The binder covers a mostly helical surface of LYR motif-containing protein 2 from mosquitoes (Culicidae), where leucines, phenylalanines and a methionine lie among many arginines. It is a 94-residue minibinder, and meets this target mainly through its second and third helices.

Target sequence: MSKLPKAALSLKQFMLRQEVLKLYRTIFRTIRQVPDASSRRELRDWARADFRNNRNQTDELAIKMLLQHGNRSLKELQTSLELSGSGPTDTASHSDATKRS

Starting binder: SISDEERKELVEKQLSLIEERKKSFEEYAKKVGKEDGEDARDIKLSAEYVADLLVNLGNHLKANSENLEEILKLAKILPIFVEEDTQYFAEASN

Structure prediction before any mutation:
Amino acid sequence: MSKLPKAALSLKQFMLRQEVLKLYRTIFRTIRQVPDASSRRELRDWARADFRNNRNQTDELAIKMLLQHGNRSLKELQTSLELSGSGPTDTASHSDATKRS
Amino acid sequence: SISDEERKELVEKQLSLIEERKKSFEEYAKKVGKEDGEDARDIKLSAEYVADLLVNLGNHLKANSENLEEILKLAKILPIFVEEDTQYFAEASN
């Protein structure tokens, strides 16, 4: 039984699933900035497991909760990188920032 | 009014776009999968998820192929989905 589900898969459900994809892409990109290789691997394993759990979600409310938790985790990671002196990825912002200087 | 033929043509056009995009992601995932390293694993996982989404979109369209409103809604979101994936491919390729 492929998908069908539930004809209840709505435009909103597809847009929410797209948002989940964008979130995990951002999380993986942020993890690449973690300097400690052991920490980086641990975070990736955790994020991969979380992402794989999400791909079975079709319930709209469950996906929204996943997005909420994932966004919180992303903010915590970004804050941790800033506090450790690794900083947010300013290399791309640095290209923009050359206009400011 | 839209004829049955016009509706079927619209559905086939959207299915063709979905299949074309799925092929592009499958090819990209193969190229990335030949690389070593954790970044390649992350990119491959993302590409597999995109392929799943495209299968789901195709199945949704097939299940709703007689519902013009749903066909038009899907036709509206497909370009957005493709654009987001194109941006990710560009980032992954450096």

All structures and outcomes described here are computed predictions, and none comes from an experiment. Each step makes one change to the best design so far.

## Step 1: Phe81Lys

The binder's Phe81, on helix 3, rests against target Gln18. What happens when it becomes lysine?

Binding is predicted to weaken sharply, and the starting design stays. The variant cannot be placed on the target with confidence, perhaps because a flexible, charged chain replaces the ring's broad packing surface.

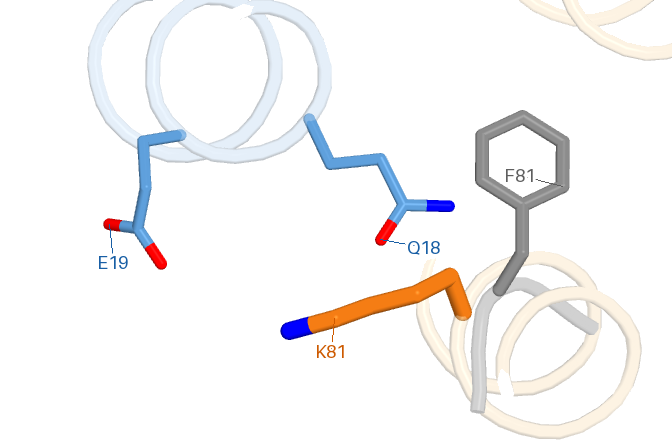
Phe81Lys near target Gln18 and Glu19, with the old side chain gray, the new one orange and target residues blue. Here and below, any dashes link polar atoms that lie close in one sampled model; the text counts only contacts that most of the models share.

## Step 2: Tyr88Ile

Farther along helix 3, Tyr88 lies against target Arg25. Can isoleucine do the same job?

The variant is far inferior by the score and is dropped. No reliable binding arrangement emerges. A short, branched side chain may be a poor substitute for a flat ring beside arginine.

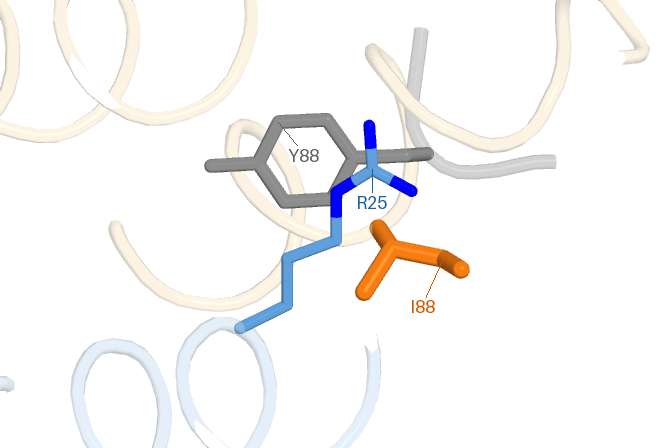
Tyr88Ile, overlaid on the earlier design's pose, beside target Arg25.

## Step 3: Glu38Arg

Glu38, in a binder loop, touches target Arg44 and forms a salt bridge, a pairing of opposite charges, with target Arg48. What does reversing its charge do?

The predicted effect is strongly negative, so glutamate stays. The binder's placement becomes uncertain, plausibly because the target's arginines repel the new one.

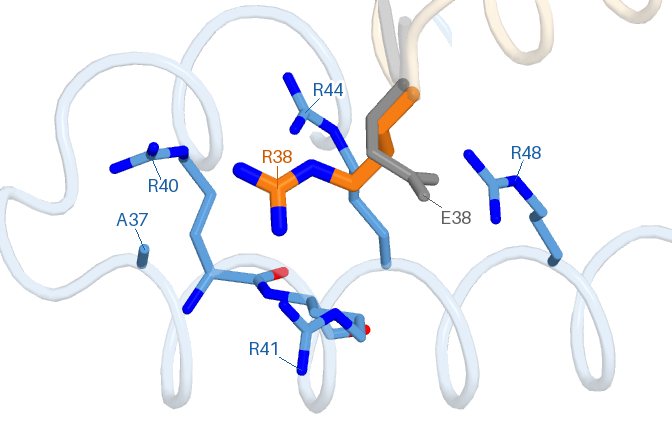
Glu38Arg, overlaid on the earlier design's pose, near target Arg40, Arg44 and Arg48.

## Step 4: Asp85Phe

Asp85 on helix 3 makes a salt bridge with target Arg25. How does phenylalanine fare there?

Predicted binding is about the same, and the change is not kept. The ring only grazes target Gln18. Target Arg25 loses its hydrogen bond to binder Ser46 but pairs with binder Glu91, which may compensate.

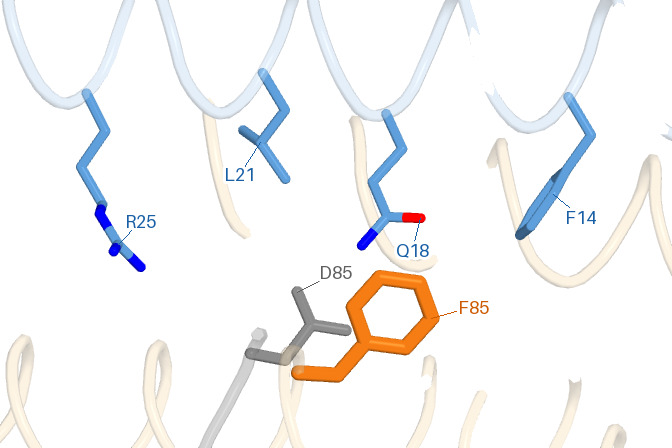
Asp85Phe among target Phe14, Gln18, Leu21 and Arg25.

## Step 5: Ile80Tyr

Ile80 on helix 3 has no consistent contact with the target. Does a larger tyrosine make a difference?

By the score, hardly any, so isoleucine remains. Tyrosine just brushes target Gln18 and Lys22, probably too lightly to matter.

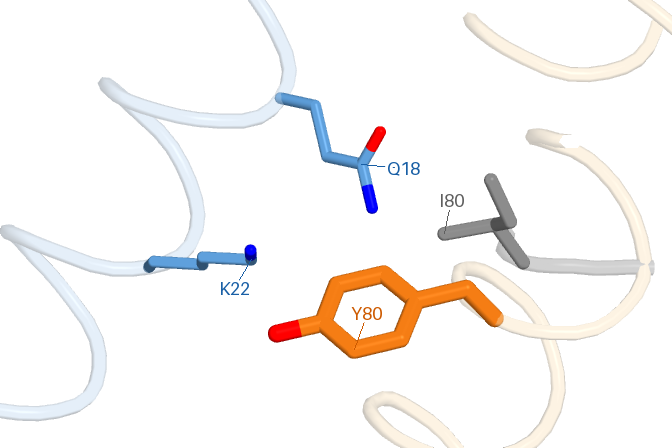
Ile80Tyr beside target Gln18 and Lys22.

## Step 6: Glu91Gln

Near the end of helix 3, Glu91 pairs with target Arg29. What if neutral glutamine takes its place?

The predicted effect is negligible, and the change is set aside. Glutamine finds no lasting partner, while binder Asp52 pairs with target Arg55. The original bridge may contribute little, or gains elsewhere may offset it.

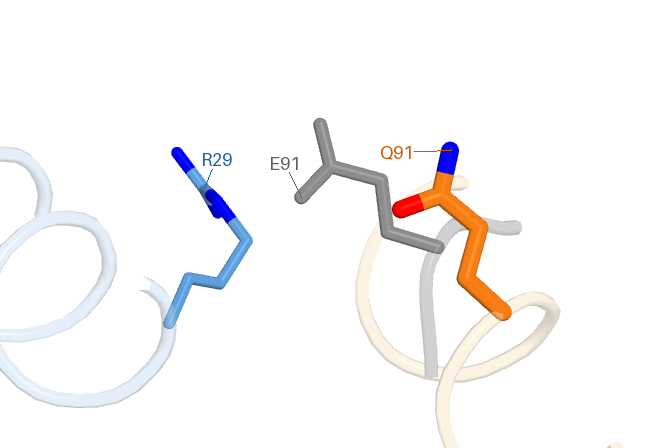
Glu91Gln beside target Arg29.

## Step 7: Lys73Trp

Lys73 on helix 3 leans on target Leu11. What comes of putting tryptophan here?

The two designs are roughly level by the score, and lysine stays. Tryptophan reaches target Leu11 and Met15, but binder Ile77 loses its contact with that leucine, suggesting that packing is merely traded.

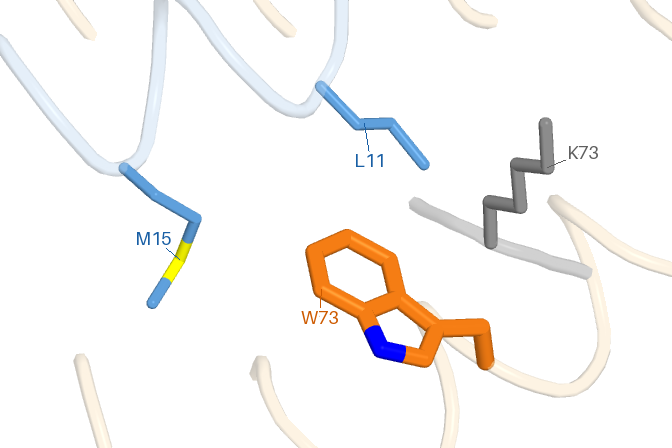
Lys73Trp with target Leu11 and Met15.

## Step 8: Arg41Glu

On helix 2, the binder's Arg41 lies against target Arg48, bringing two positive charges together. How does glutamate compare?

It is predicted to strengthen binding greatly, and this variant becomes the best design so far. Glu41 still touches target Arg48 and adds a salt bridge to target Arg52. Exchanging repulsion for attraction is the likely reason.

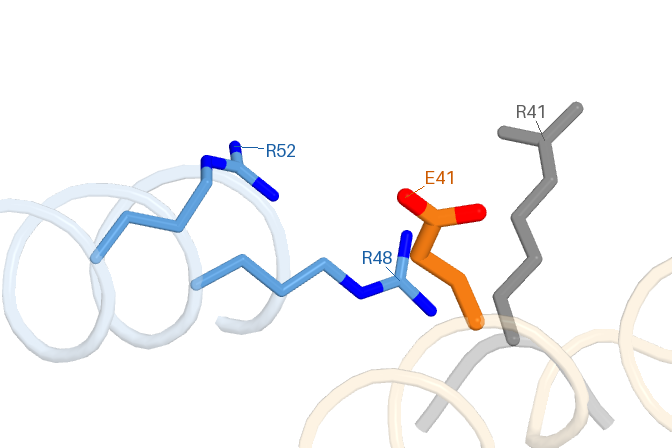
Arg41Glu with target Arg48 and Arg52.

## Step 9: Tyr49Ile

Tyr49 on helix 2 nestles among target Arg17, Leu21, Phe51 and Arg55, and hydrogen bonds to the Arg17 backbone. Will isoleucine suit this spot?

The result is far inferior by the score, so tyrosine is retained. Isoleucine keeps three partners but no longer reaches target Arg17, which also loses its hydrogen bond to binder Asn56. Tyrosine's length and hydroxyl probably let it span the site.

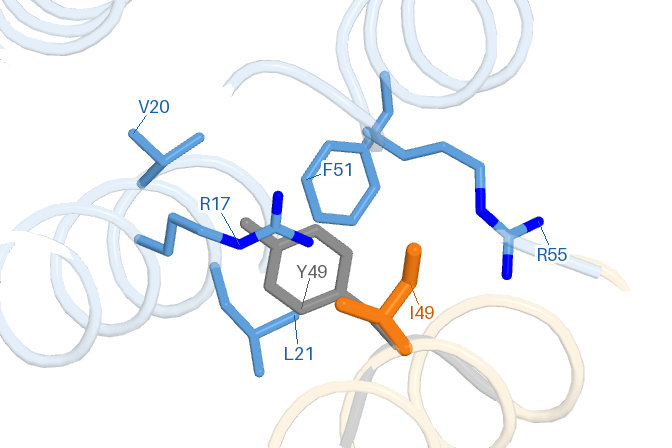
Tyr49Ile among target Arg17, Val20, Leu21, Phe51 and Arg55.

## Step 10: Glu84Arg

Glu84 on helix 3 hydrogen bonds to target Gln18 and pairs with target Lys22. What follows from a switch to arginine?

Predicted binding weakens substantially, and the change is discarded. Arginine holds neither partner, and several contacts elsewhere disappear. Repulsion from the target's lysine may add to the cost.

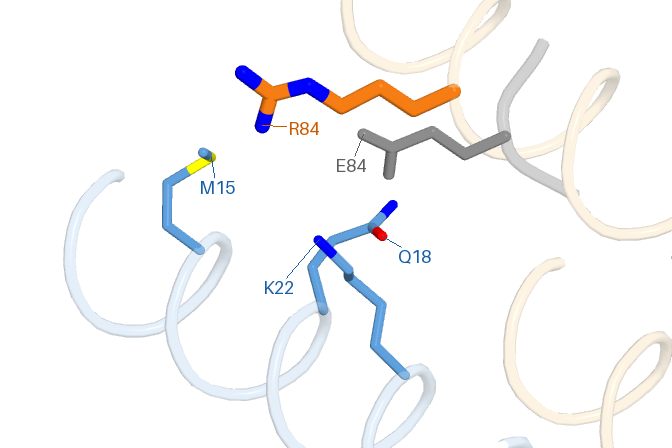
Glu84Arg near target Met15, Gln18 and Lys22.

## Step 11: Asp39Gln

Asp39, at the start of helix 2, forms salt bridges with target Arg32 and Arg44. Can glutamine stand in?

The change has a large negative predicted effect and is not kept. Glutamine still touches target Arg32, but both bridges are gone, which suggests that charge is what counts here.

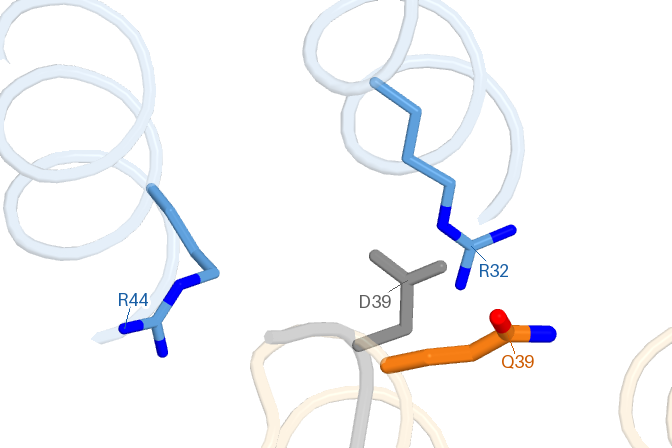
Asp39Gln with target Arg32 and Arg44.

## Step 12: Glu41Phe

The binder's Glu41 touches target Arg48 and pairs with target Arg52. What would an aromatic ring do instead?

Phenylalanine is far inferior by the score, so glutamate stays. No dependable complex is predicted. The lost bridge may be only part of the reason, since the starting arginine also lacks it; a bulky nonpolar ring may fit these charged surroundings poorly.

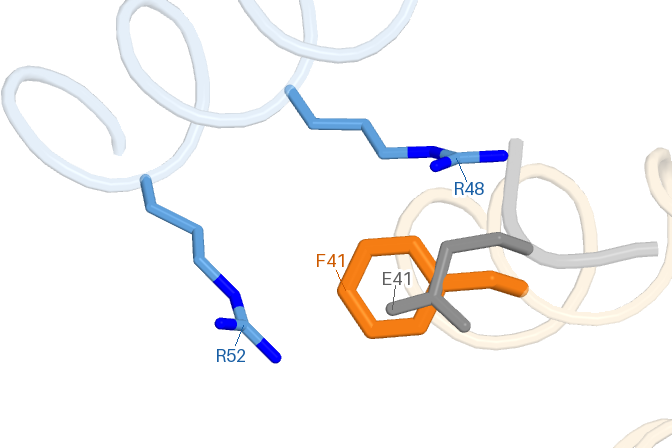
Glu41Phe near target Arg48 and Arg52.

## Step 13: Asp85Asn

Back on helix 3, Asp85 still pairs with target Arg25. What about asparagine, similar in shape but uncharged?

The predicted effect is positive, making this the best design so far. Asn85 hydrogen bonds to target Arg25, while binder Asp52 moves its salt bridge from target Arg17 to Arg55. Given the neutral result with phenylalanine, charge seems dispensable here, though the contacts do not clearly explain the gain.

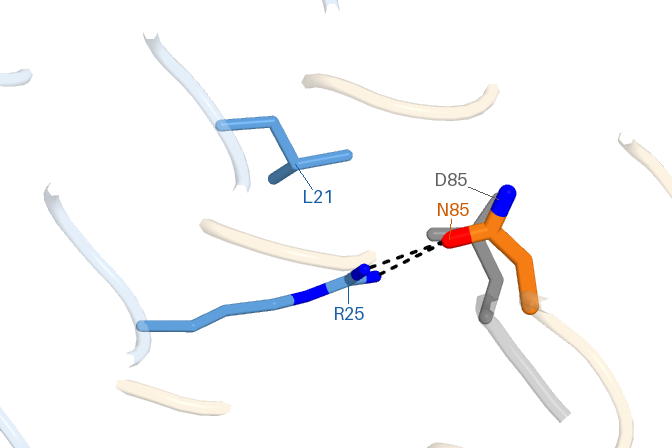
Asp85Asn beside target Leu21 and Arg25.

## Step 14: Tyr88Phe

The binder's Tyr88 sits against target Arg25. Does removing its hydroxyl matter?

Predicted binding barely moves, and tyrosine remains. Phenylalanine preserves the contact. Set beside the earlier isoleucine result, this points to the aromatic ring as the useful part.

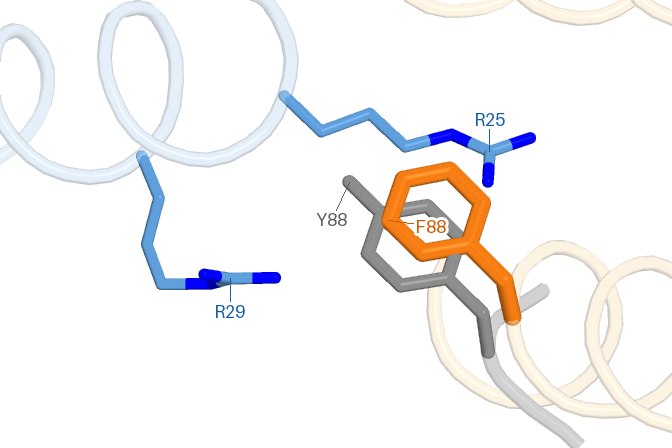
Tyr88Phe near target Arg25 and Arg29.

## Step 15: His60Glu

His60 on helix 2 hydrogen bonds to the backbone of target Leu9 and touches target Ser10 and Leu11. How does glutamate do here?

It is about even by the score and is not carried forward. Only the contact with target Ser10 survives, so the others may add little. Glutamate also finds no salt bridge here.

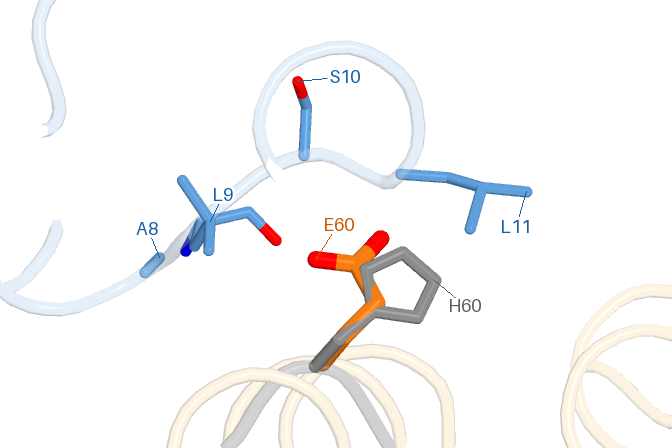
His60Glu alongside target Ala8, Leu9, Ser10 and Leu11.

## Step 16: Asn56Ile

Asn56 on helix 2 contacts target Leu9 and hydrogen bonds to target Arg17. What does nonpolar isoleucine bring?

The predicted effect is neutral, leaving asparagine in place. Isoleucine settles against target Phe14, and binder Leu74 gains contact with target Leu11, but binder Tyr49 loses its hydrogen bond to the target's backbone. New packing may balance the lost polar contacts.

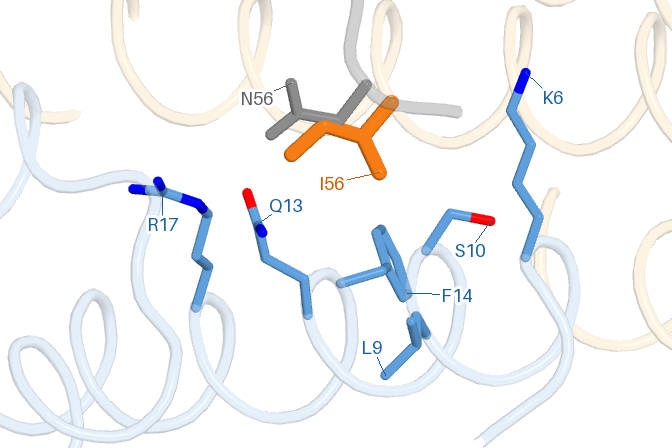
Asn56Ile near target Leu9, Gln13, Phe14 and Arg17.

## The resulting design

The best design overall carries Arg41Glu/Asp85Asn. It is far superior to the start by the score, and its interface is predicted with confidence.

Final binder: SISDEERKELVEKQLSLIEERKKSFEEYAKKVGKEDGEDAEDIKLSAEYVADLLVNLGNHLKANSENLEEILKLAKILPIFVEENTQYFAEASN

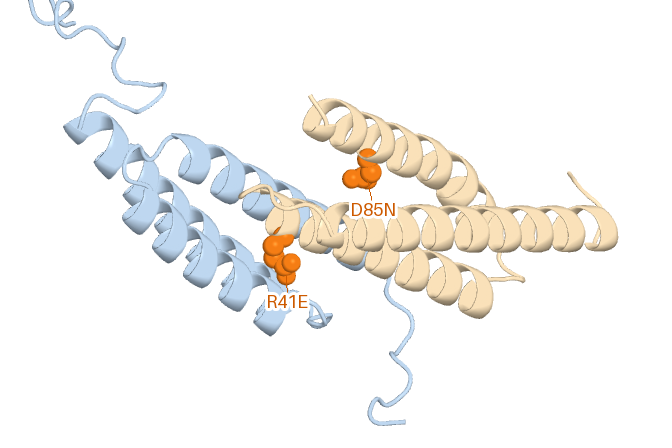
The whole final complex, with the target pale blue, the binder pale orange and the Arg41Glu/Asp85Asn side chains as orange spheres.

## What this target wants

The predictions favor acidic side chains at binder positions 38, 39 and 41, facing the target's Arg32, Arg40, Arg44, Arg48 and Arg52. Arginine at 38 or 41, glutamine at 39 and phenylalanine at 41 are all strongly disfavored. Glutamate is also preferred to arginine at binder position 84, although it is not among the final model's contacts. Negative charge is not favored everywhere: neutral asparagine does best at 85, and adding an acid at 60 or removing one at 91 makes little difference.

The predictions also favor aromatic rings on the binder: Tyr49 spanning the site around target Leu21 and Phe51, Phe81 against target Phe14 and Gln18, and tyrosine or phenylalanine at 88 against target Arg25. Binder Leu45, Leu53, Leu57 and Ile77 supply further modelled packing, though none is varied here.

Extra bulk at binder positions 73 or 80 brings no predicted benefit. The changes to avoid, by these predictions, are swapping those rings for isoleucine or lysine and placing positive charge opposite the target's basic residues.